The target was a Trm112 family protein from Nitrospirota, and the binder was a nanobody (VHH) of 112 residues. The site consisted mostly of loops, with a short stretch of helix and two strand residues.

Target sequence: MAERTEAKRPVNIDKELLAILCCPDTKQDVSLADEALIAKLNEAVTRGQLKNRANKPVTESLDGGLIRGDRKILYPIREDIPVMLIEEGIPLEGMI

Starting nanobody: EVQLVESGGGLVQAGGSLRLSCVASGISLGNGDRAWYRQPPGNERDWVATIGRGDINYADSVKGRFTVSRDNAKNTLYLQMNSLEPEDTATYYCWDLLNDIWGQGTLVTVSS

Here is the predicted structure of the unmutated complex.
Amino acid sequence: MAERTEAKRPVNIDKELLAILCCPDTKQDVSLADEALIAKLNEAVTRGQLKNRANKPVTESLDGGLIRGDRKILYPIREDIPVMLIEEGIPLEGMI
Amino acid sequence: EVQLVESGGGLVQAGGSLRLSCVASGISLGNGDRAWYRQPPGNERDWVATIGRGDINYADSVKGRFTVSRDNAKNTLYLQMNSLEPEDTATYYCWDLLNDIWGQGTLVTVSS
């Protein structure tokens, strides 16, 4: 029963890992997304309004994200694990 | 009502410089992610530059010639464009990521 006794932490990504990650599609650098953006995306998840590049609903809330340099795509982080798959990327232009 | 308004576009000869401004009104945008995009005539909108809380990124085609900056007290994003080339001709737009709002654009024409 994982839970409320475990302190919530900011997303924790090894610095060395972050330095070598890039967009799997364009090879642009990625960086950690601001918490305000993650909160807004999670509101869209709750409303069933967030879709990934496979045009499938994102149904699980995000713990964080890695955002591409041009800010067009965000890759989810779930349980401190970056999801670096092209089809899992979340387009940000036109999000609710 | 939240708006982004670009200005500073115009006609310039190749090799010249322009400084674009993007003023936000309606709310203070703070240090959040903002970007410049451009749409050449008859083409898709292309990314130019991004300024975020801890990073600044440029498209390869503009590195070393363009500089993005901001003045949060004036709620304004800037794009300094130097060594302009005819290929830089486009309508330039600013975009605020968190609010997902675009300006109406400012036209830059670079003559050869």

All structures and outcomes here came from computational prediction rather than measurement, and real binding may differ. Residues are numbered sequentially along each chain, not by an antibody scheme.

In the starting model, target Arg71 formed salt bridges with binder Asp33 (CDR1) and Asp55 (CDR2) and lay against binder Thr50, Trp95 and Leu97. Binder Tyr37, Trp47, Thr50 and Asn57 met the surrounding target loop, from Gly69 to Lys72. Binder Arg53 paired with target Asp34, and binder Leu98 rested on the target helix. Each trial mutated the running best, initially this nanobody.

## Trial 1: positions 97 and 99

With the CDR3 mutations Leu97 to Val and Asn99 to Ile, the nanobody was predicted to bind far worse. Leu97 had packed against target Arg71, while Asn99 had only grazed target Lys40. The variant could not be placed reliably on the target, and this trial alone could not separate the two effects.

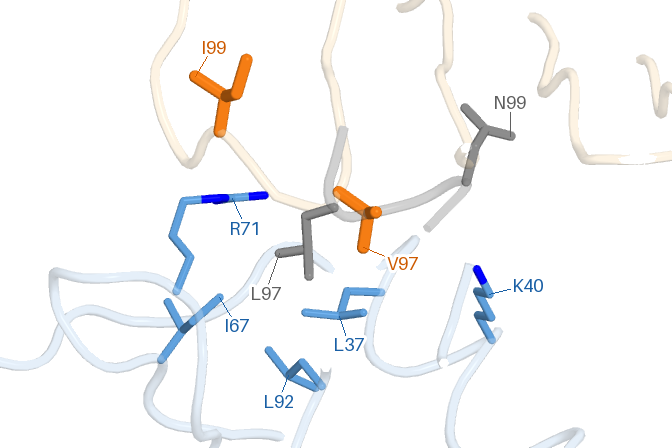
Leu97 to Val and Asn99 to Ile near target Lys40 and Arg71, with old side chains gray, new ones orange and target residues blue. These views use one predicted model apiece and draw its polar contacts as dashes; the text counts only contacts that most of the models share.

## Trial 2: positions 50 and 55

Thr50 to Asn and Asp55 to Ile, both in CDR2, gave a variant predicted to bind much worse. Thr50 had hydrogen-bonded to the backbone of target Gly69, and Asp55 had paired with target Arg71. Isoleucine cannot form that salt bridge, a plausible cost, although Asn50 may also have contributed.

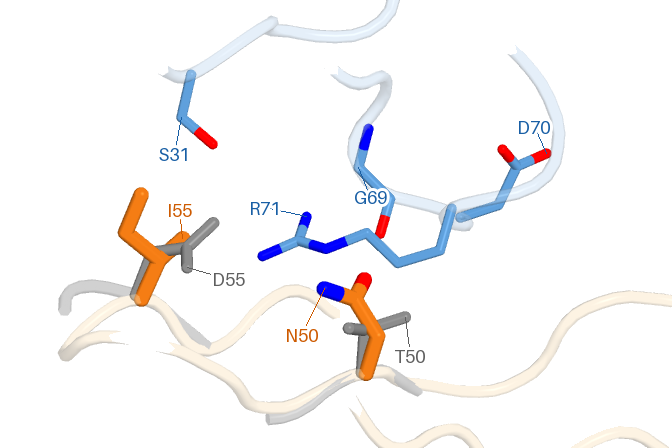
Thr50 to Asn and Asp55 to Ile, overlaid on the earlier pose near target Gly69 and Arg71.

## Trial 3: positions 32 and 99

Gly32 to Leu in CDR1 was combined with Asn99 to Arg in CDR3, and predicted binding fell sharply. The original residues had merely brushed target Asp34 and Lys40, respectively. No dependable complex emerged, so crowding by leucine and repulsion between arginine and lysine remained conjectures.

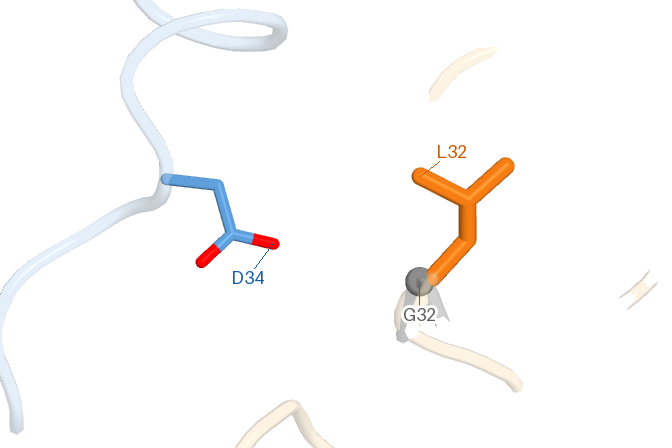
Gly32 to Leu, overlaid on the earlier pose beside target Asp34.

## Trial 4: positions 57 and 98

A variant carrying Asn57 to Glu in CDR2 and Leu98 to Val in CDR3 was predicted to bind far worse. Asn57 had rested on target Gly69, and Leu98 on target Ala36 and Leu37. Glutamate may have been unwelcome beside a loop bearing target Asp70, or valine too short to cover the helix.

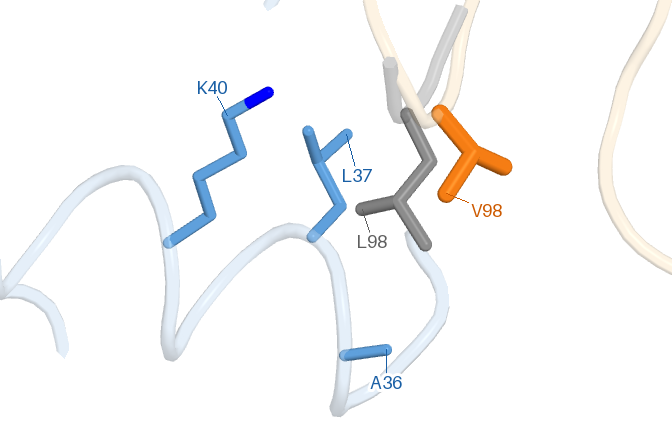
Leu98 to Val, superimposed on the earlier pose with target Ala36, Leu37 and Lys40.

## Trial 5: positions 34 and 57

Arg34 to Trp in CDR1, together with Asn57 to Tyr, greatly weakened predicted binding. Binder Arg34 had made no lasting contact with the target, whereas Asn57 had touched target Gly69. Either aromatic ring might have been hard to accommodate, but the modelled complex was too uncertain to tell.

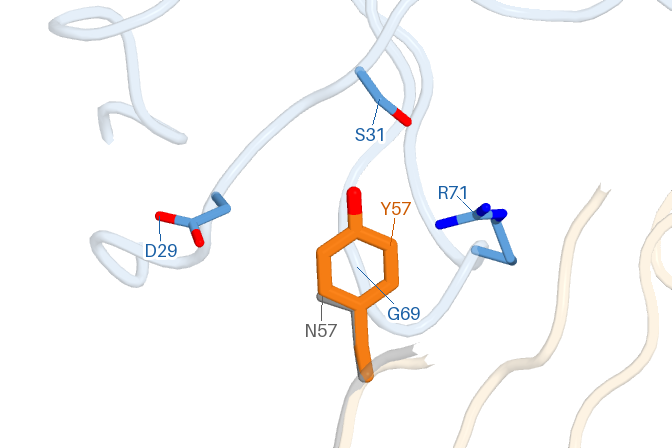
Asn57 to Tyr, overlaid on the earlier pose among target Asp29, Ser31, Gly69 and Arg71.

## Trial 6: positions 55 and 97

After Asp55 to Asn and Leu97 to Met, the nanobody was predicted to bind much worse. Both original residues had engaged target Arg71. Asparagine keeps the shape of aspartate but lacks the charge for a salt bridge, and methionine is more flexible than leucine. Either difference could have loosened the hold on the arginine.

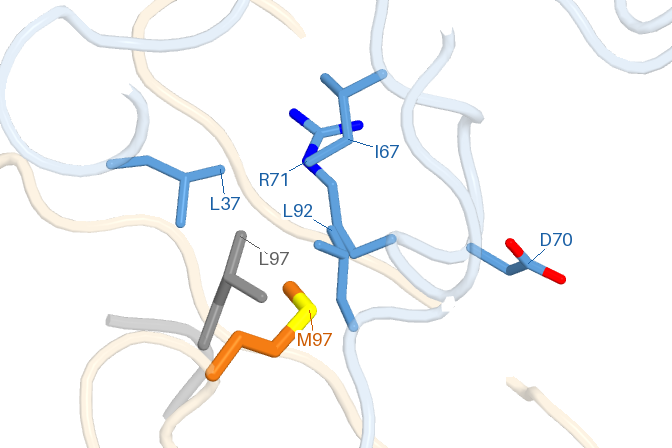
Leu97 to Met, superimposed on the earlier pose near target Ile67, Arg71 and Leu92.

## Trial 7: position 95

The single CDR3 mutation Trp95 to Gln made predicted binding far worse. The tryptophan had lain against target Arg71, and without it no convincing arrangement was found. A broad aromatic ring suits the flat, charged end of arginine, and glutamine probably could not replace that surface. The starting nanobody was still the running best.

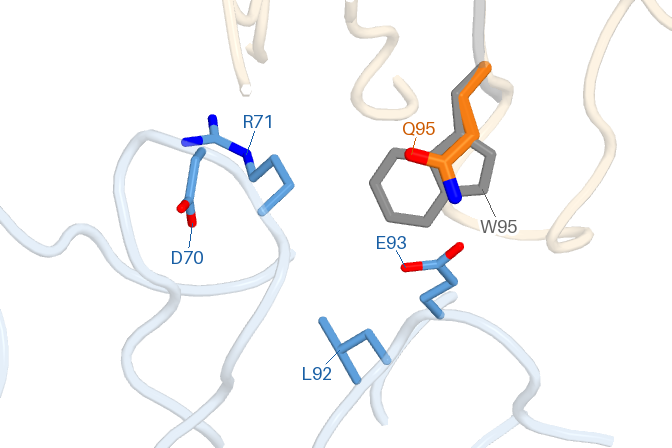
Trp95 to Gln, overlaid on the earlier pose near target Arg71 and Glu93.

## Trial 8: position 97

With Leu97 to Val alone, the nanobody was predicted to bind better, and it became the running best. Valine kept the packing against target Arg71. Meanwhile, target Glu93 gained a salt bridge with binder Arg45 and contacts with binder Trp95 and Asp100. The shorter side chain may have let CDR3 settle closer to that part of the site.

This variant differed from that of trial 1 only at position 99, which implicated Asn99 to Ile in the earlier loss.

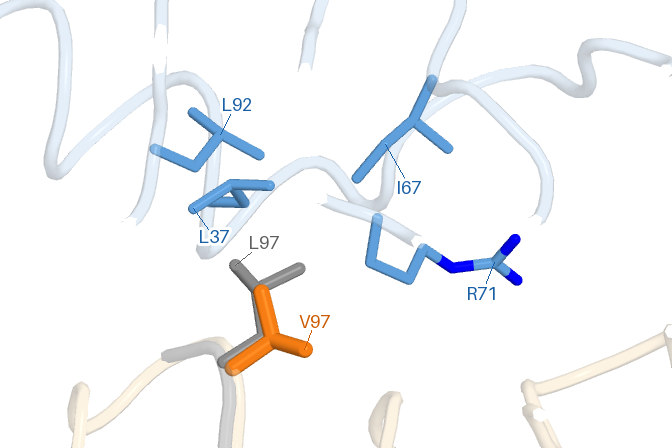
Leu97 to Val among target Leu37, Ile67, Arg71 and Leu92.

## Trial 9: positions 95 and 99

Trp95 to Leu and Asn99 to Trp produced a variant predicted to bind far worse than the Val97 design. Trp95 had by now touched both Arg71 and Glu93 of the target, while Asn99 remained at the fringe of target Lys40. Loss of the ring at 95 was a likely cause, given trial 7, though bulk at 99 could also have hurt.

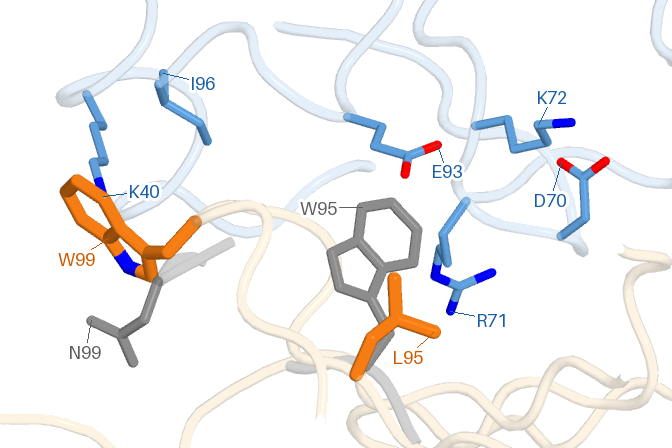
Trp95 to Leu and Asn99 to Trp, overlaid on the earlier pose near target Lys40, Arg71 and Glu93.

## Trial 10: positions 33 and 57

When Asp33 to Leu was paired with Asn57 to Pro, predicted binding dropped steeply. Asp33 had sat close to the like charge of target Asp34, but had also formed a salt bridge with target Arg71. Leucine would remove the attraction along with the repulsion. Proline might separately have distorted CDR2 where Asn57 had met target Gly69.

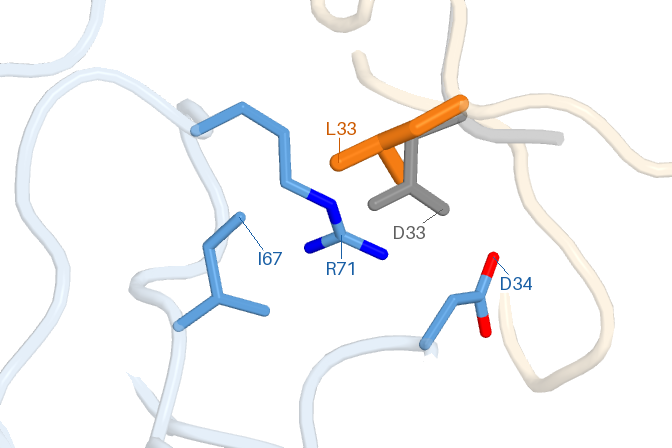
Asp33 to Leu, superimposed on the earlier pose with target Asp34, Ile67 and Arg71.

## Trial 11: positions 34 and 97

Arg34 to Thr and the reversion Val97 to Leu gave a nanobody predicted to bind worse. Neither residue at binder position 34 held a steady target contact. Leu97 reached target Leu92 as well as Arg71, and binder Asn57 gained a hydrogen bond to that arginine, but binder Trp102 lost its hydrogen bond and packing with target Glu93. This fitted the idea that valine favored contact with Glu93, although Thr34 could have played a part.

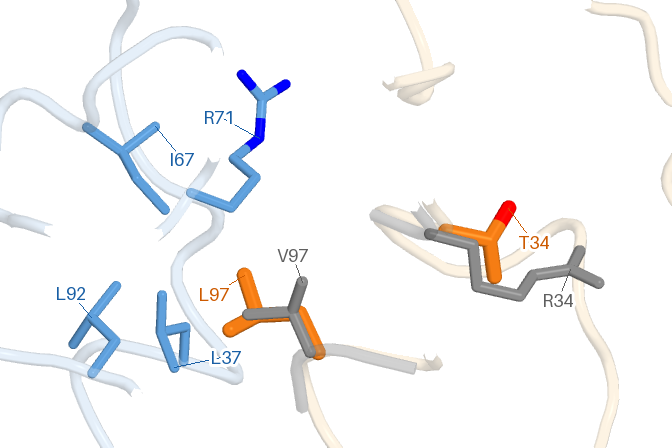
Val97 to Leu and Arg34 to Thr, shown with target Leu37, Ile67, Arg71 and Leu92.

## Trial 12: position 32

On its own, Gly32 to Leu yielded a variant predicted to bind far worse. The glycine's faint contact with target Asp34 did not explain so large an effect, and the variant had no trustworthy placement. CDR1 may have needed the small size or backbone freedom of glycine.

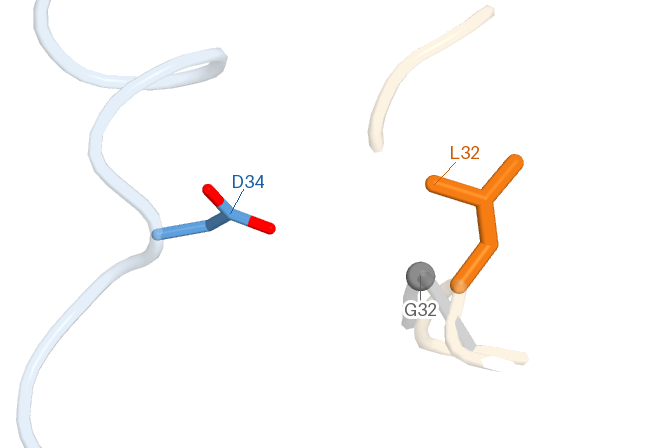
Gly32 to Leu beside target Asp34.

## Trial 13: position 98

Leu98 to Ile made predicted binding worse. Isoleucine preserved the packing against target Ala36 and Leu37 and the backbone hydrogen bond to target Lys40, but no longer packed against that lysine. Moving the branch nearer the backbone apparently fitted the helix less well in this setting.

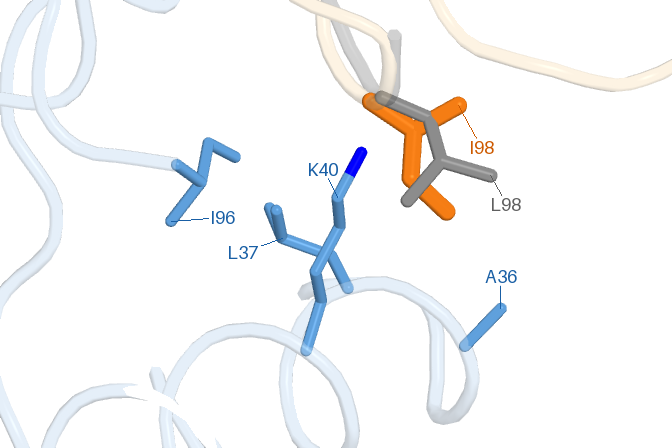
Leu98 to Ile with target Ala36, Leu37, Lys40 and Ile96.

## Trial 14: positions 50 and 98

Carrying both Thr50 to Ser and Leu98 to Ile, the nanobody was predicted to bind better and became the running best, with Val97 retained. Serine kept the hydrogen bond to the backbone of target Gly69 and the contact with target Arg71. This time, Ile98 maintained all of leucine's helix contacts, including the packing against target Lys40.

Elsewhere, binder Asp55 came against target Ser31, binder Asn57 hydrogen-bonded to target Arg71, and binder Val97 reached target Leu92. Binder Asp33 was no longer close to the like charge of target Asp34.

Only Ser50 distinguished this variant from that of trial 13, so serine helped when Ile98 was present, though it was never tested alone. Dropping threonine's methyl group while keeping the hydroxyl may have allowed the interface to shift.

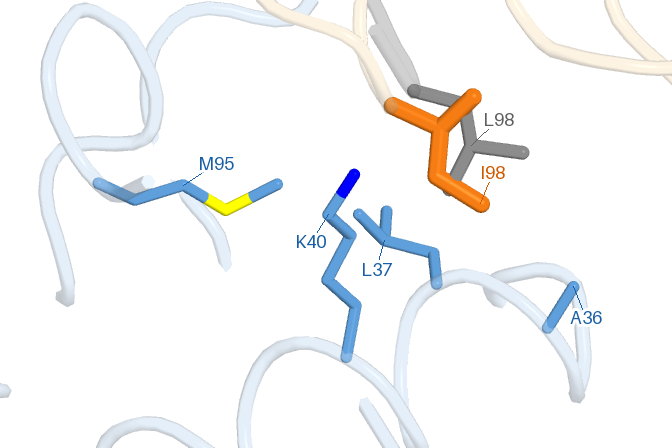
Leu98 to Ile with target Ala36, Leu37, Lys40 and Met95.

## Trial 15: position 98

The Ile98 to Tyr variant was predicted to bind worse. Tyrosine added a hydrogen bond and packing with target Asp34 but gave up packing against target Lys40. Binder Asp55 and Val97 lost their packing against target Ser31 and Arg71, respectively, and binder Asp33 again approached target Asp34. The larger ring seemed to gain local contacts at the expense of the wider fit.

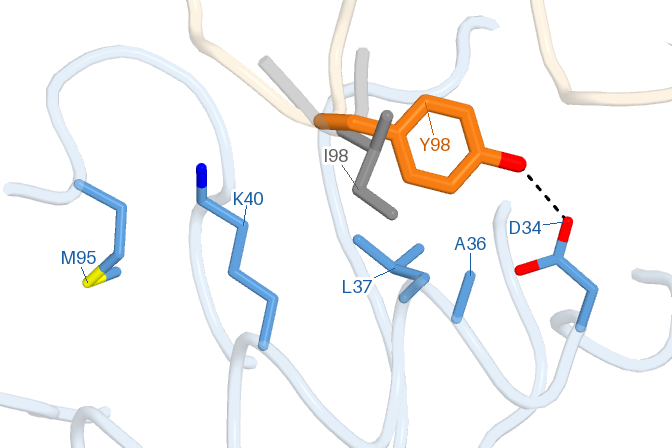
Ile98 to Tyr near target Asp34, Ala36, Leu37 and Lys40.

## Trial 16: position 95

Trp95 to Asp caused a large fall in predicted binding. The ring had spanned target Arg71, Lys72 and Glu93. Although aspartate could in principle attract the two basic residues, no reliable complex was obtained. As with glutamine, the missing aromatic surface was the probable reason, perhaps compounded by repulsion from target Glu93.

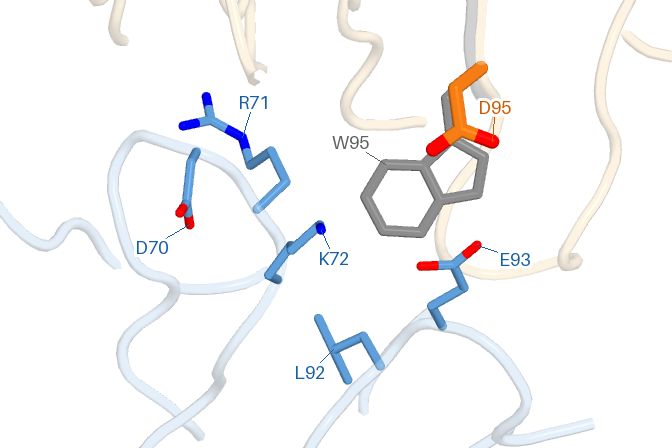
Trp95 to Asp, overlaid on the earlier pose near target Arg71, Lys72 and Glu93.

## Trial 17: position 57

With Asn57 to Ile, the nanobody was predicted to bind worse. Isoleucine still touched target Gly69 and also reached target Asp29, but the hydrogen bond to target Arg71 disappeared. A nonpolar contact with an acidic residue was probably poor compensation.

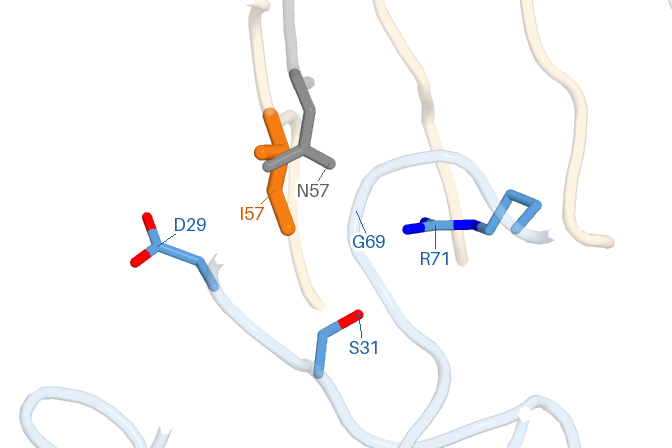
Asn57 to Ile among target Asp29, Ser31, Gly69 and Arg71.

## The final design and the target's preferences

The best design overall was that of trial 14, carrying Thr50 to Ser, Leu97 to Val and Leu98 to Ile. It was predicted to bind far better than the starting nanobody, with moderate confidence in its modelled interface.

Final nanobody: EVQLVESGGGLVQAGGSLRLSCVASGISLGNGDRAWYRQPPGNERDWVASIGRGDINYADSVKGRFTVSRDNAKNTLYLQMNSLEPEDTATYYCWDVINDIWGQGTLVTVSS

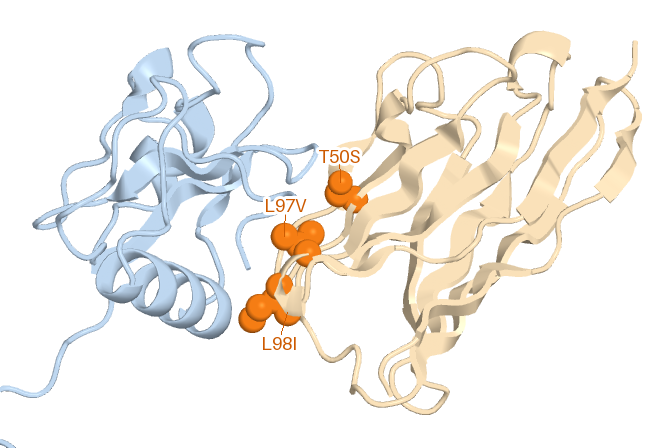
The final complex, with the target pale blue, the binder pale orange and the mutated side chains as orange spheres.

The predictions favored a binder that surrounded target Arg71, with acidic side chains at 33 and 55, tryptophan at 95, compact valine at 97 and hydrogen-bonding asparagine at 57. Evidence was strongest for Trp95, whereas the aspartates were only changed alongside other residues. A small hydroxyl side chain at 50 suited the backbone of target Gly69. The target helix suited a branched aliphatic residue at 98, with isoleucine favored only alongside Ser50.

Several unmutated binder residues completed the interface. Framework Tyr37 and Trp47 lay on the loop around target Asp70, Arg53 paired with target Asp34, and Asp100 and Trp102 met target Glu93, the aspartate despite its like charge.

The predictions argued against replacing Trp95, and against leucine at 32, isoleucine at 57 or 99, and tyrosine at 98. They favored modest changes in shape that preserved the polar contacts around target Arg71 and left Gly32 and Asn99 in place, however little those two binder residues touched the target.